# Side-chain substitutions in a minibinder against a Uma2 family endonuclease

The site posed a problem of mixed chemistry: a binder had to cover a nonpolar patch of leucine and proline while accommodating a nearby loop that carried both positive and negative charges. The target was a Uma2 family endonuclease from a Geminicoccaceae bacterium, and the starting design was a helical minibinder of 94 residues. All structures and binding outcomes here were predicted by computer, and none was measured.

Target sequence: MARAKPFDDLPRTLEAFERWHARQPERWEFIDGHPVMKAPPALRHTRIKGNLFAALHGSLRGRDCSGYVDGAEIKSERTSSIPDIVVTCGPVDLRGSTITEPVVIVEVLSPSTEKADRGSKWRAYRLIPSLRHYLIVAQDRMLVELHTRKAPSVFEERSVEEGELHLDAIGAVLHLDAIYAGVSFEEEAEGAEKEVEDGEAGDEQTAGEPGEGRA

Starting binder sequence: MKSAEELLKVVEKALEKGEFDELLNDDEYVEALADVMGGDEETKKILKKFAKKHKKESKKLLKELKKLKKEYEDPEEALGWFALYLVHKGMQKK

A model of the two together, with the target as the first chain:
């Protein structure tokens, strides 16, 4: 039915993209003036996102901040993206779909989005004055890259492979063990002890011994 | 015009007089605003686009600047956040 269109036919402005996207069966983002298709995520991606959101949600109880998964649009003239998780503080119009003052943005990497998440999306996000933390979360190993705003144009980057992440702007502490709970990256994964067909457990062997740096 | 404190005063007065658009036509002031926030050539381009898009927003901009001055006692910090605010608005759809 629908086939990928030639690159020359793709919309190049946000307005054209929005009209065009409304008629497309796939999910698309508009990144720095270019449409980018979002491939369906692997279950590992979804598991990590769900774990992280559950931890954030629990940490936000009783605070004037709220978290959104998969549905909050971050929009500028050249970008319309839907990050995996967005946290904002203060009042929100729940009838809308756009967050204008994100405090935290989380992207769980996938092959189709990794370049944008590290590049053009990040360049757009860091210009949003409310943004205090940007997390890039690997799905092929235990790794979170945490960017924390220190000044208007300055972010400090930390790569965290174990232990805790501190999101001081929202008073949250996240643990990598919780973020990656139930996620296997190695051939010693749960396959040897699978006893029940459950459907949630990932039992495909993915090769590779990640370097679990301890330092 | 060299210090962040002097630049902040010039910007505030220009906003009060409705002359901020003219200030942003001066490359020296655009450069100074970009420098205060640690910006680059792309930042300067966006600031110039802001001036074209938002010519009649002096009162809203003055309100934002005064808010930042209350939040950040250091003139360099207040002005840096203000410059970021301008860049962000320059990237927004009208």
């Amino acid at each position: 039915m629908a086939r990928a269109k030639p690159f020359d036919d793709l919309p190049r402005t946000l307005e054209a993209f929005e009209r065009w996207h409304a008629r497309q069966p796939e999910r698309w983002e508009f990144i720095d003036g270019h449409p980018v298709m979002k491939a369906p995520p692997a279950l590992r991606h979804t598991r990590i996102k769900g774990n992280l959101f559950a931890a954030l949600h629990g940490s936000l109880r009783g605070r004037d901040c709220s978290g959104y998964v998969d549905g909050a649009e971050i929009k500028s003239e050249r970008t319309s993206s839907i990050p995996d998780i967005v946290v904002t503080c203060g009042p929100v119009d729940l009838r809308g779909s756009t967050i204008t003052e994100p405090v935290v943005i989380v992207e769980v990497l996938s092959p189709s989005t990794e370049k944008a998440d590290r590049g053009s999306k990040w360049r757009a996000y860091r210009l949003i004055p409310s943004l205090r933390h940007y997390l890039i979360v690997a799905q092929d190993r235990m790794l979170v890259e945490l960017h924390t705003r220190k000044a208007p144009s300055v972010f400090e980057e930390r790569s965290v492979e174990e232990g805790e992440l501190h999101l001081d702007a929202i008073g949250a502490v996240l643990h990598l063990d919780a973020i990656y709970a139930g996620v296997s990256f190695e051939e010693e994964a749960e396959g040897a002890e699978k006893e029940v067909e459950d459907g949630e457990a990932g039992d495909e062997q993915t090769a590779g011994e990640p370097g679990e740096g301890r330092a | 015009m060299k210090s962040a404190e002097e630049l902040l005063k010039v910007v505030e007065k220009a906003l009060e007089k409705g002359e901020f658009d003219e200030l942003l036509n001066d490359d020296e002031y655009v450069e100074a605003l970009a420098d205060v926030m640690g910006g680059d050539e792309e930042t300067k381009k966006i600031l110039k686009k802001f001036a074209k898009k938002h010519k009649k927003e002096s009162k809203k901009l003055l309100k934002e600047l005064k808010k930042l001055k209350k939040e950040y006692e250091d003139p360099e910090e207040a002005l840096g956040w203000f410059a970021l605010y301008l860049v962000h608005k320059g990237m927004q759809k009208k």

At the outset, the binder's sixth helix laid Trp81, Leu84, Val87 and His88 across a target surface that included Leu127, Pro129 and Pro152. Binder Lys53, on helix 4, formed a salt bridge with target Glu77. Each candidate was built from the best design so far, called the reference, and compared with it. All substitutions were in the binder, and target residues are marked as such.

## 1. Position 85

The first candidate had histidine in place of Tyr85, a helix 6 residue that only grazed target Pro129. The variant showed better predicted binding and became the reference. His85 packed against the proline, which suggested that the smaller ring settled more easily onto that surface.

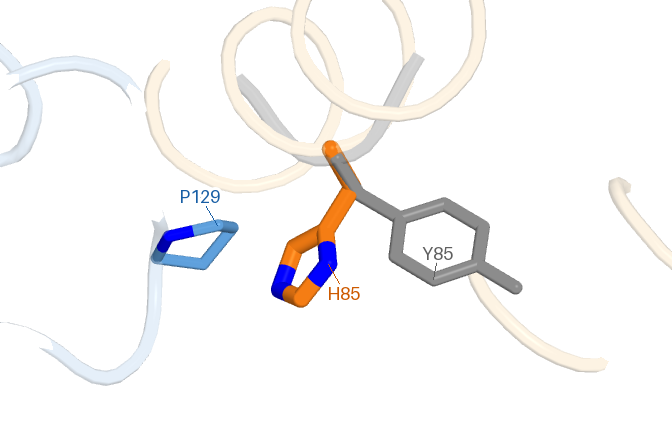
Histidine (orange) in place of binder Tyr85 (gray), with target Pro129 in blue. Throughout, dashed lines are the polar contacts of just the one model drawn; the description keeps to bonds found in a majority of the models.

## 2. Positions 10, 51, 54 and 92

This candidate combined alanine in place of Val10, serine in place of Ala51, tyrosine in place of His54 and asparagine in place of Gln92. Only Gln92 had reached the target, brushing its Lys75, Ser76 and Glu77. Versus the reference, the candidate was predicted to bind far worse, and it was dropped. The shorter Asn92 no longer reached target Glu77, and the other three still made no lasting contact. So small a change in contacts did not explain the loss.

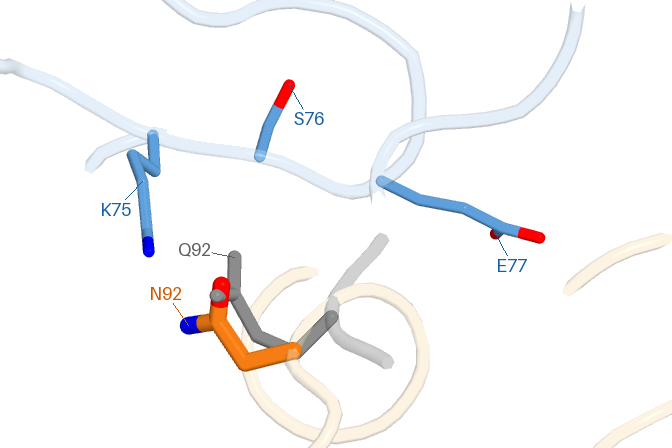
Asparagine in place of binder Gln92, with target Lys75, Ser76 and Glu77.

## 3. Positions 10, 32, 46 and 91

Next came alanine in place of Val10, valine in place of Ala32, aspartate in place of Ile46 and phenylalanine in place of Met91. The first three had no stable contact with the target. Met91 had rested on target Ser76 and Leu127 and shared a backbone-to-backbone hydrogen bond with target Glu77. The prediction was that the set strengthened binding, and all four substitutions joined His85 in the reference.

The binder shifted, and Phe91 lay against target Lys75, Ser76 and Glu77. On helix 4, Asp46 formed a salt bridge with target Arg78, although it also pressed against the like-charged target Glu77. The binder's unchanged Glu42 now engaged the same arginine through packing, a salt bridge and a backbone hydrogen bond. Binder Met37 lost its hydrogen bond to target Ser153, and His88 left target Ile128. Two carboxylates around one arginine plausibly outweighed these costs, but no single substitution could be credited.

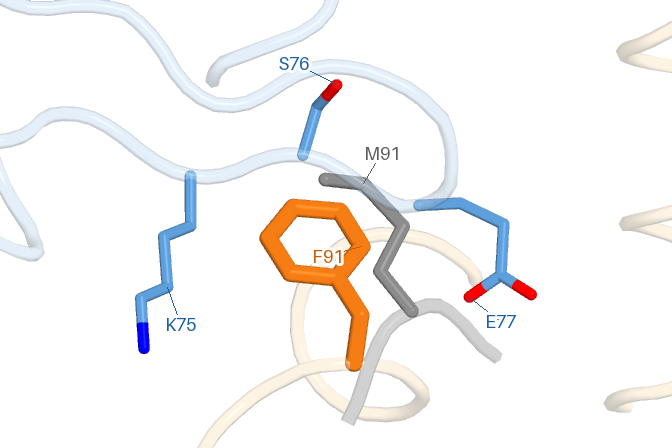
Phenylalanine in place of binder Met91, with target Lys75, Ser76 and Glu77, the old binder superposed on the new pose.

## 4. Position 90

The substitution was alanine in place of Gly90, which sat in helix 6 without any persistent target contact. The variant showed much poorer computed binding, so glycine stayed. Ala90 brushed target Glu77, while binder Glu42 lost its salt bridge and hydrogen bond to target Arg78. Even a methyl group may have been enough to disturb the fit against this loop.

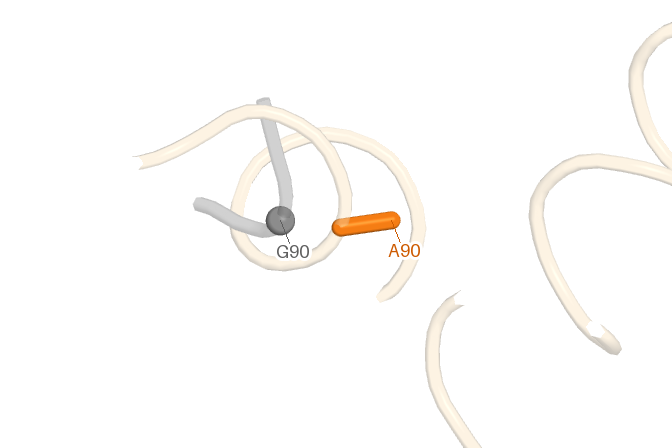
Alanine in place of binder Gly90, the old binder superposed on the new pose, with no target residue near enough to draw.

## 5. Position 77

Lysine went in place of the binder's own Glu77, a helix 6 residue that leaned on target Pro152. Against the reference, this was modelled to bind far worse and was discarded. Lys77 found no stable partner, and the pose moved. Binder Met37 gained hydrogen bonds to target Ser153 and Val87 met target Leu127, but Glu42 lost its packing and hydrogen bond with target Arg78. A positive charge may have been unwelcome near target Arg149 and Lys150.

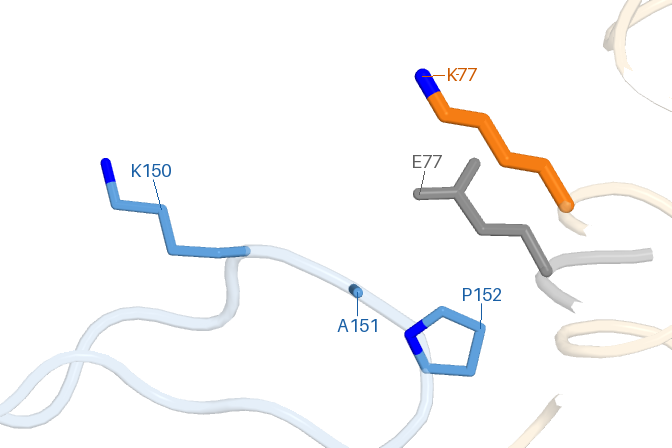
Lysine in place of binder Glu77, with target Lys150, Ala151 and Pro152.

## 6. Position 43

This candidate carried tyrosine in place of Thr43, a helix 4 residue in light contact with target Leu127. The substitution was expected to weaken binding greatly, and the reference stood. Tyr43 held no contact in the shifted pose, and binder Glu42 let go of target Arg78. Binder Met37 reached target Pro152, while Asp35 came near the like charge of target Glu77. The ring was probably too large for the space that threonine had occupied.

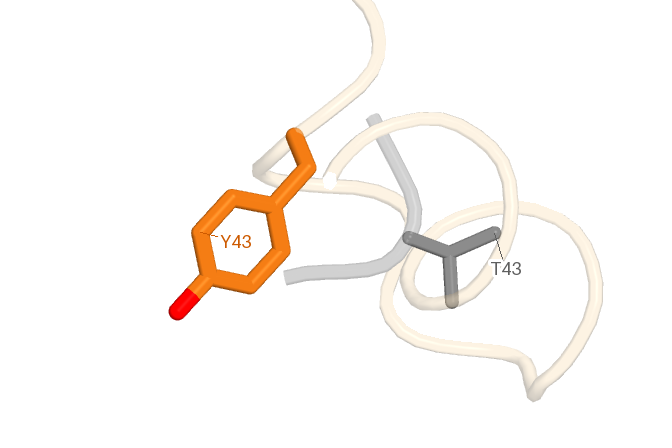
Tyrosine in place of binder Thr43, the old binder superposed on the new pose, with no target residue near enough to draw.

## 7. Positions 37, 38, 40 and 77

The substitutions were glutamine in place of Met37, aspartate in place of Gly38, glutamate in place of Asp40 and aspartate in place of binder Glu77. Between them, the first three had skimmed target Arg123, Arg126, Leu127, Pro152 and Ser153, and the last had rested on target Pro152. The variant showed far poorer predicted binding and was set aside. It could not be placed reliably on the target, so there were no contacts to explain the result.

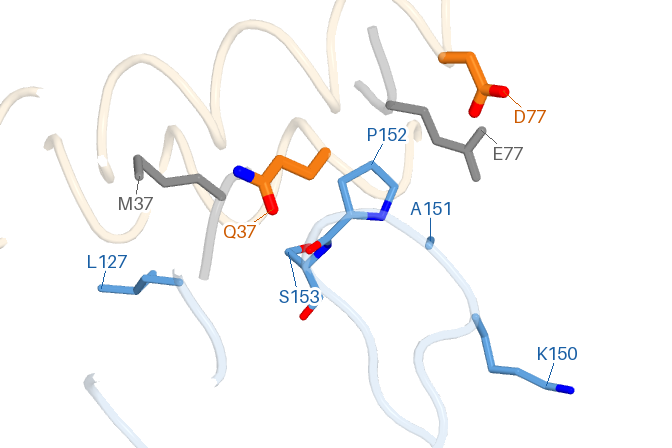
Aspartate in place of binder Glu77 and glutamine in place of Met37, with target Leu127 and Lys150 through Ser153.

## 8. Position 38

Here glutamine stood in place of Gly38, a loop residue that just reached target Arg126, Leu127 and Ser153. Relative to the reference, it was computed to bind far worse and was not kept. Gln38 hydrogen-bonded to the backbone of target Arg123 and packed against target Leu127. The binder also moved, regaining contacts with target Ser153 and Ile128 but parting Glu42 from target Arg78. Making room for a side chain here apparently cost more than the new contacts returned.

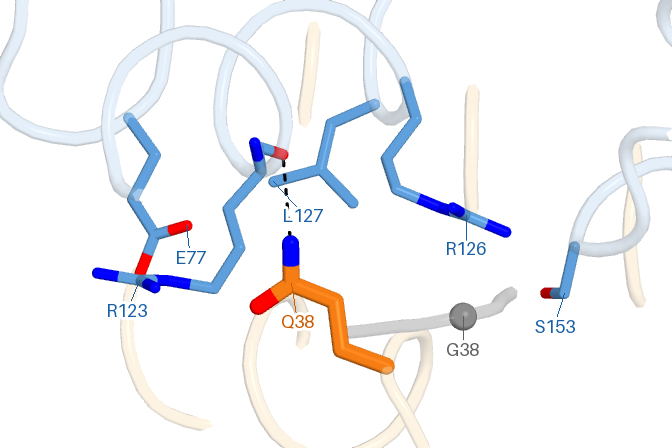
Glutamine in place of binder Gly38, with target Arg123, Arg126, Leu127 and Ser153.

## 9. Positions 38, 84, 85 and 91

This candidate had aspartate in place of Gly38, glycine in place of Leu84, lysine in place of His85 and alanine in place of Phe91. Gly38 had only glancing contacts, whereas Leu84 had covered target Leu127, Pro129 and Pro152, His85 target Pro129, and Phe91 target Lys75 through Glu77. The forecast was much weaker binding, and the reference was retained. No trustworthy pose emerged. Removing three packing side chains from helix 6 was a likely cause, though the individual effects could not be separated.

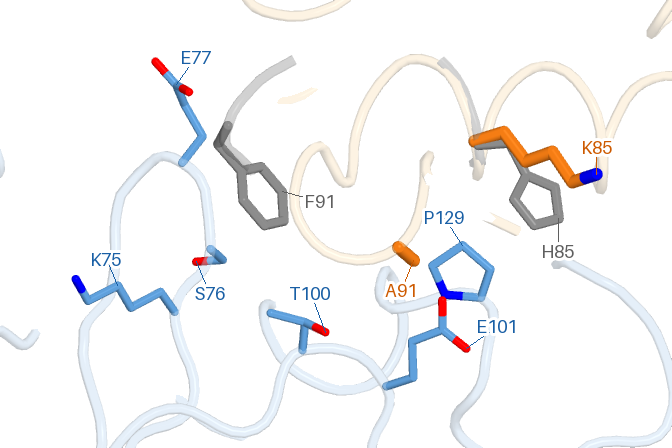
Alanine in place of binder Phe91 and lysine in place of His85, overlaid on the reference pose, with target Lys75 through Glu77, Thr100 and Pro129.

## 10. Position 42

Arginine was put in place of Glu42, the helix 4 residue that packed, hydrogen-bonded and formed a salt bridge with target Arg78. The variant showed poorer modelled binding and was dropped. Arg42 still lay against that arginine and found a salt bridge with target Asp32, but it brought positive charge close to target Arg78 and Arg123. Binder Asp46 lost its own bridge to target Arg78, and Phe91 came off target Lys75. Repulsion seemed to outweigh the new pairing.

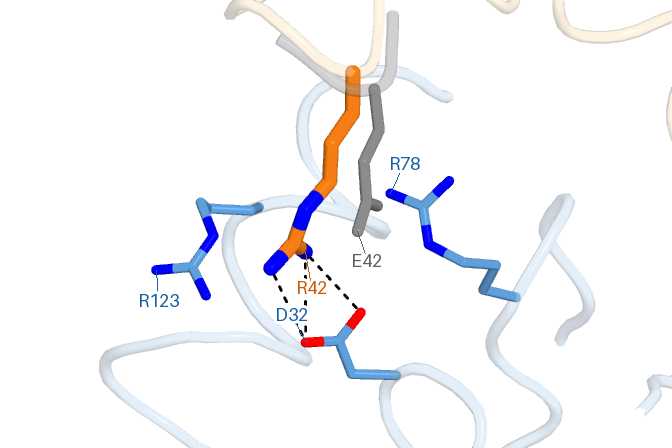
Arginine in place of binder Glu42, with target Asp32, Arg78 and Arg123.

## 11. Position 51

Serine in place of Ala51, a helix 4 residue with no regular target contact, was now tested alone. It was predicted to bind about as well as the reference, which kept its alanine. Ser51 likewise stayed clear of the target. This hinted that the loss in candidate 2 had come from other substitutions, although the reference had since changed.

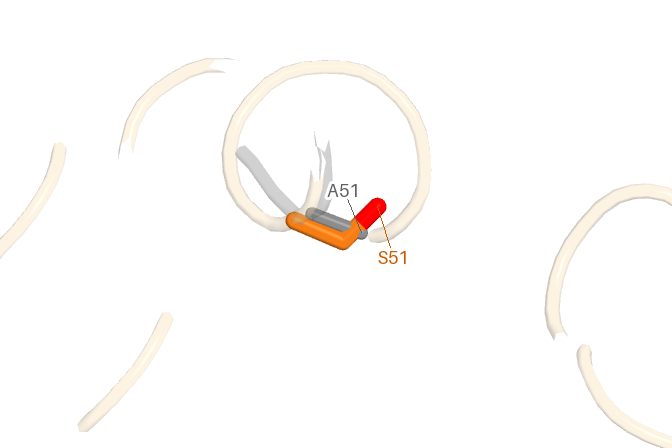
Serine in place of binder Ala51, with no target residue near enough to draw.

## 12. Positions 37, 80, 81 and 88

The set comprised glutamine in place of Met37, alanine in place of Gly80, phenylalanine in place of Trp81 and lysine in place of His88. Met37 and Gly80 had made faint contacts around target Pro152, and Trp81 had lain across target Pro129, Arg149 and Pro152. His88 had rested on target Pro129 and hydrogen-bonded to the backbone of target Thr100. Binding was expected to weaken sharply, and nothing was carried forward. The binder's placement was uncertain. Altering two rings that met the prolines may have contributed, as may crowding at position 80.

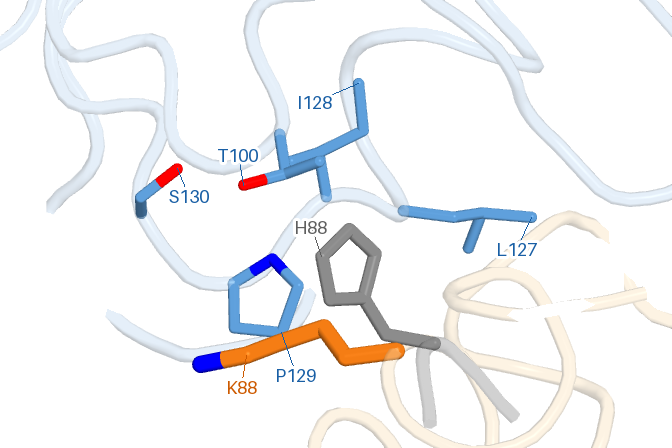
Lysine in place of binder His88, overlaid on the reference pose, with target Thr100 and Leu127 through Ser130.

## 13. Positions 41, 42, 46 and 84

This candidate carried glutamine in place of Glu41, isoleucine in place of Glu42, serine in place of Asp46 and lysine in place of Leu84. Glu41 had no fixed target partner, Glu42 and Asp46 had paired with target Arg78, and Leu84 had sat on the nonpolar patch. The variant showed far poorer predicted binding and was discarded. It gave no dependable pose. Both parts of the interface plausibly suffered, since the arginine lost its acidic partners and the patch was offered a charge.

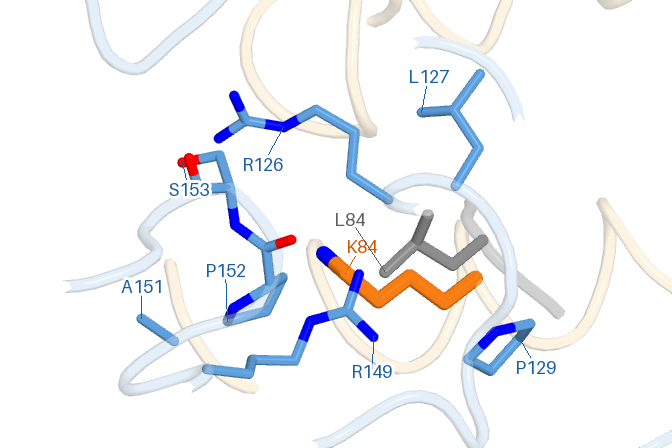
Lysine in place of binder Leu84, overlaid on the reference pose, with target Arg126, Leu127, Pro129, Arg149 and Pro152.

## 14. Positions 37, 84, 88 and 91

The substitutions were glutamine in place of Met37, alanine in place of Leu84, isoleucine in place of His88 and methionine in place of Phe91. Met37 had skirted the patch that Leu84 covered, His88 had met target Thr100 and Pro129, and Phe91 had lined target Lys75 through Glu77. Versus the reference, the candidate was computed to bind far worse, and it was set aside. No bound arrangement was well defined. Alanine's smaller surface and the loss of histidine's hydrogen-bonding ring were possible causes, neither tested alone.

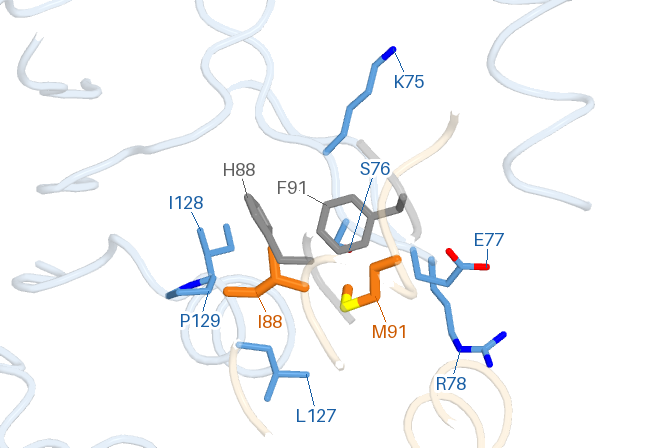
Isoleucine in place of binder His88 and methionine in place of Phe91, overlaid on the reference pose, with target Lys75 through Arg78 and Leu127 through Pro129.

## 15. Position 43

Methionine went in place of Thr43, which had grazed target Leu127. The prediction was that this greatly weakened binding, so threonine remained. Met43 packed against the leucine, but binder Glu42 lost its hydrogen bond to target Arg78 and Asp46 its packing against target Glu77. Together with the tyrosine result, this suggested that bulk here unsettled helix 4 against the charged loop.

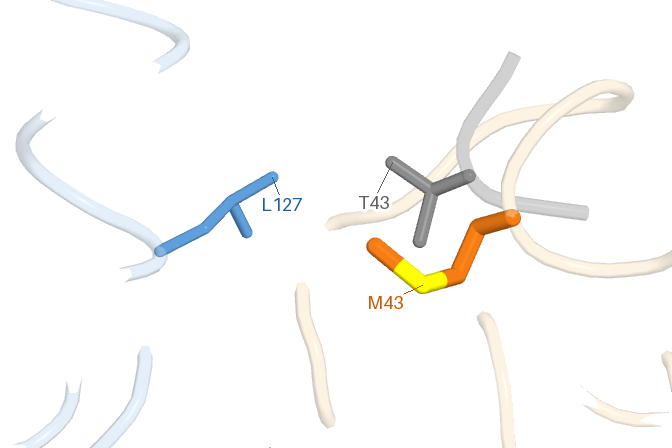
Methionine in place of binder Thr43, with target Leu127.

## 16. Position 80

This candidate had serine in place of Gly80, a helix 6 residue lying just within reach of target Pro152. The variant showed much poorer modelled binding and was not adopted. Ser80 pressed on the proline, while binder Glu42 lost its salt bridge and hydrogen bond to target Arg78, and Phe91 left target Lys75. The added side chain may have acted as a wedge, loosening distant contacts.

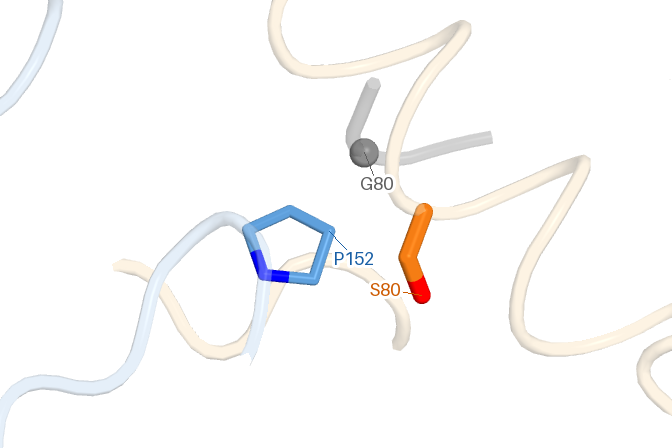
Serine in place of binder Gly80, with target Pro152.

## 17. Position 80

Histidine was then tried in place of the same Gly80, beside target Pro152. Compared with the reference, it was predicted to bind far worse, and glycine was retained. No reliable pose was found. As with serine, the simplest inference was that the helix lay too close to the proline to admit a side chain.

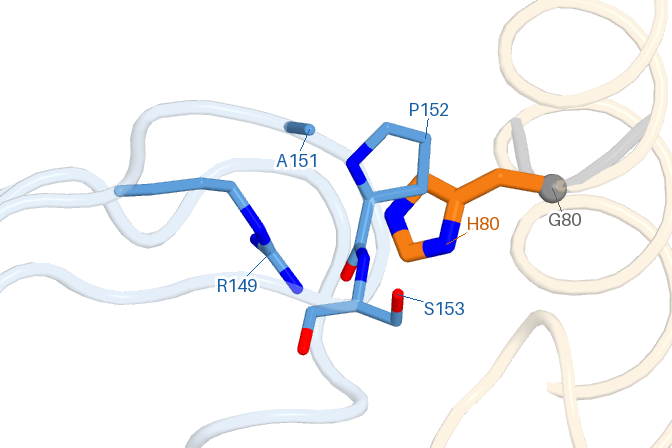
Histidine in place of binder Gly80, overlaid on the reference pose, with target Arg149, Ala151, Pro152 and Ser153.

## The resulting design

Candidate 3 was the best overall, with a confidently modelled interface and far better predicted binding than the start. It carried alanine in place of Val10, valine in place of Ala32, aspartate in place of Ile46, histidine in place of Tyr85 and phenylalanine in place of Met91.

Final binder sequence: MKSAEELLKAVEKALEKGEFDELLNDDEYVEVLADVMGGDEETKKDLKKFAKKHKKESKKLLKELKKLKKEYEDPEEALGWFALHLVHKGFQKK

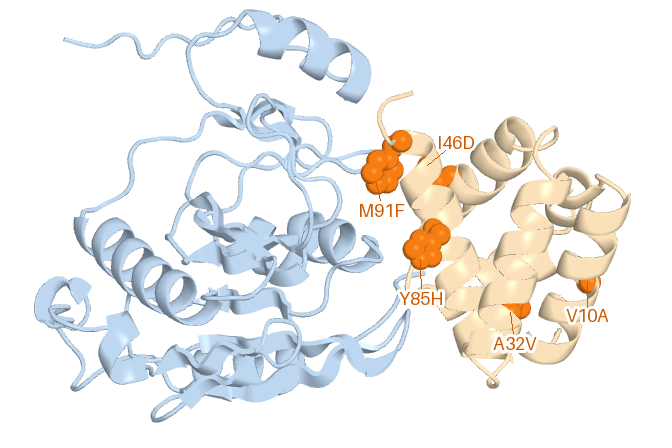
The final complex, with the target pale blue, the binder pale orange and the side chains that differ from the start as orange spheres.

## What this target wanted from a binder

The predictions favored ring-bearing and nonpolar side chains on helix 6, with Trp81, Leu84, His85 and His88 covering the patch of target Leu127, Pro129 and Pro152, and Phe91 lining target Lys75 through Glu77. Only His85 was tested alone, so the case for the others rested on contacts and grouped substitutions. At binder position 77, glutamate was favored over lysine.

On helix 4, the predictions favored acidic residues at positions 42 and 46 facing target Arg78, with the more direct evidence for Glu42. Binder Lys49 and Phe50 supplied a salt bridge and packing to target Glu77, although neither was varied.

The changes to avoid were a positive charge at position 42, side chains at Gly38, Gly80 or Gly90, and bulk at Thr43. Several such substitutions gained a local contact yet lowered predicted binding, while the hold on target Arg78 loosened. The predictions thus favored keeping these positions small, probably so that the binder could reach the nonpolar patch and the charged loop at once.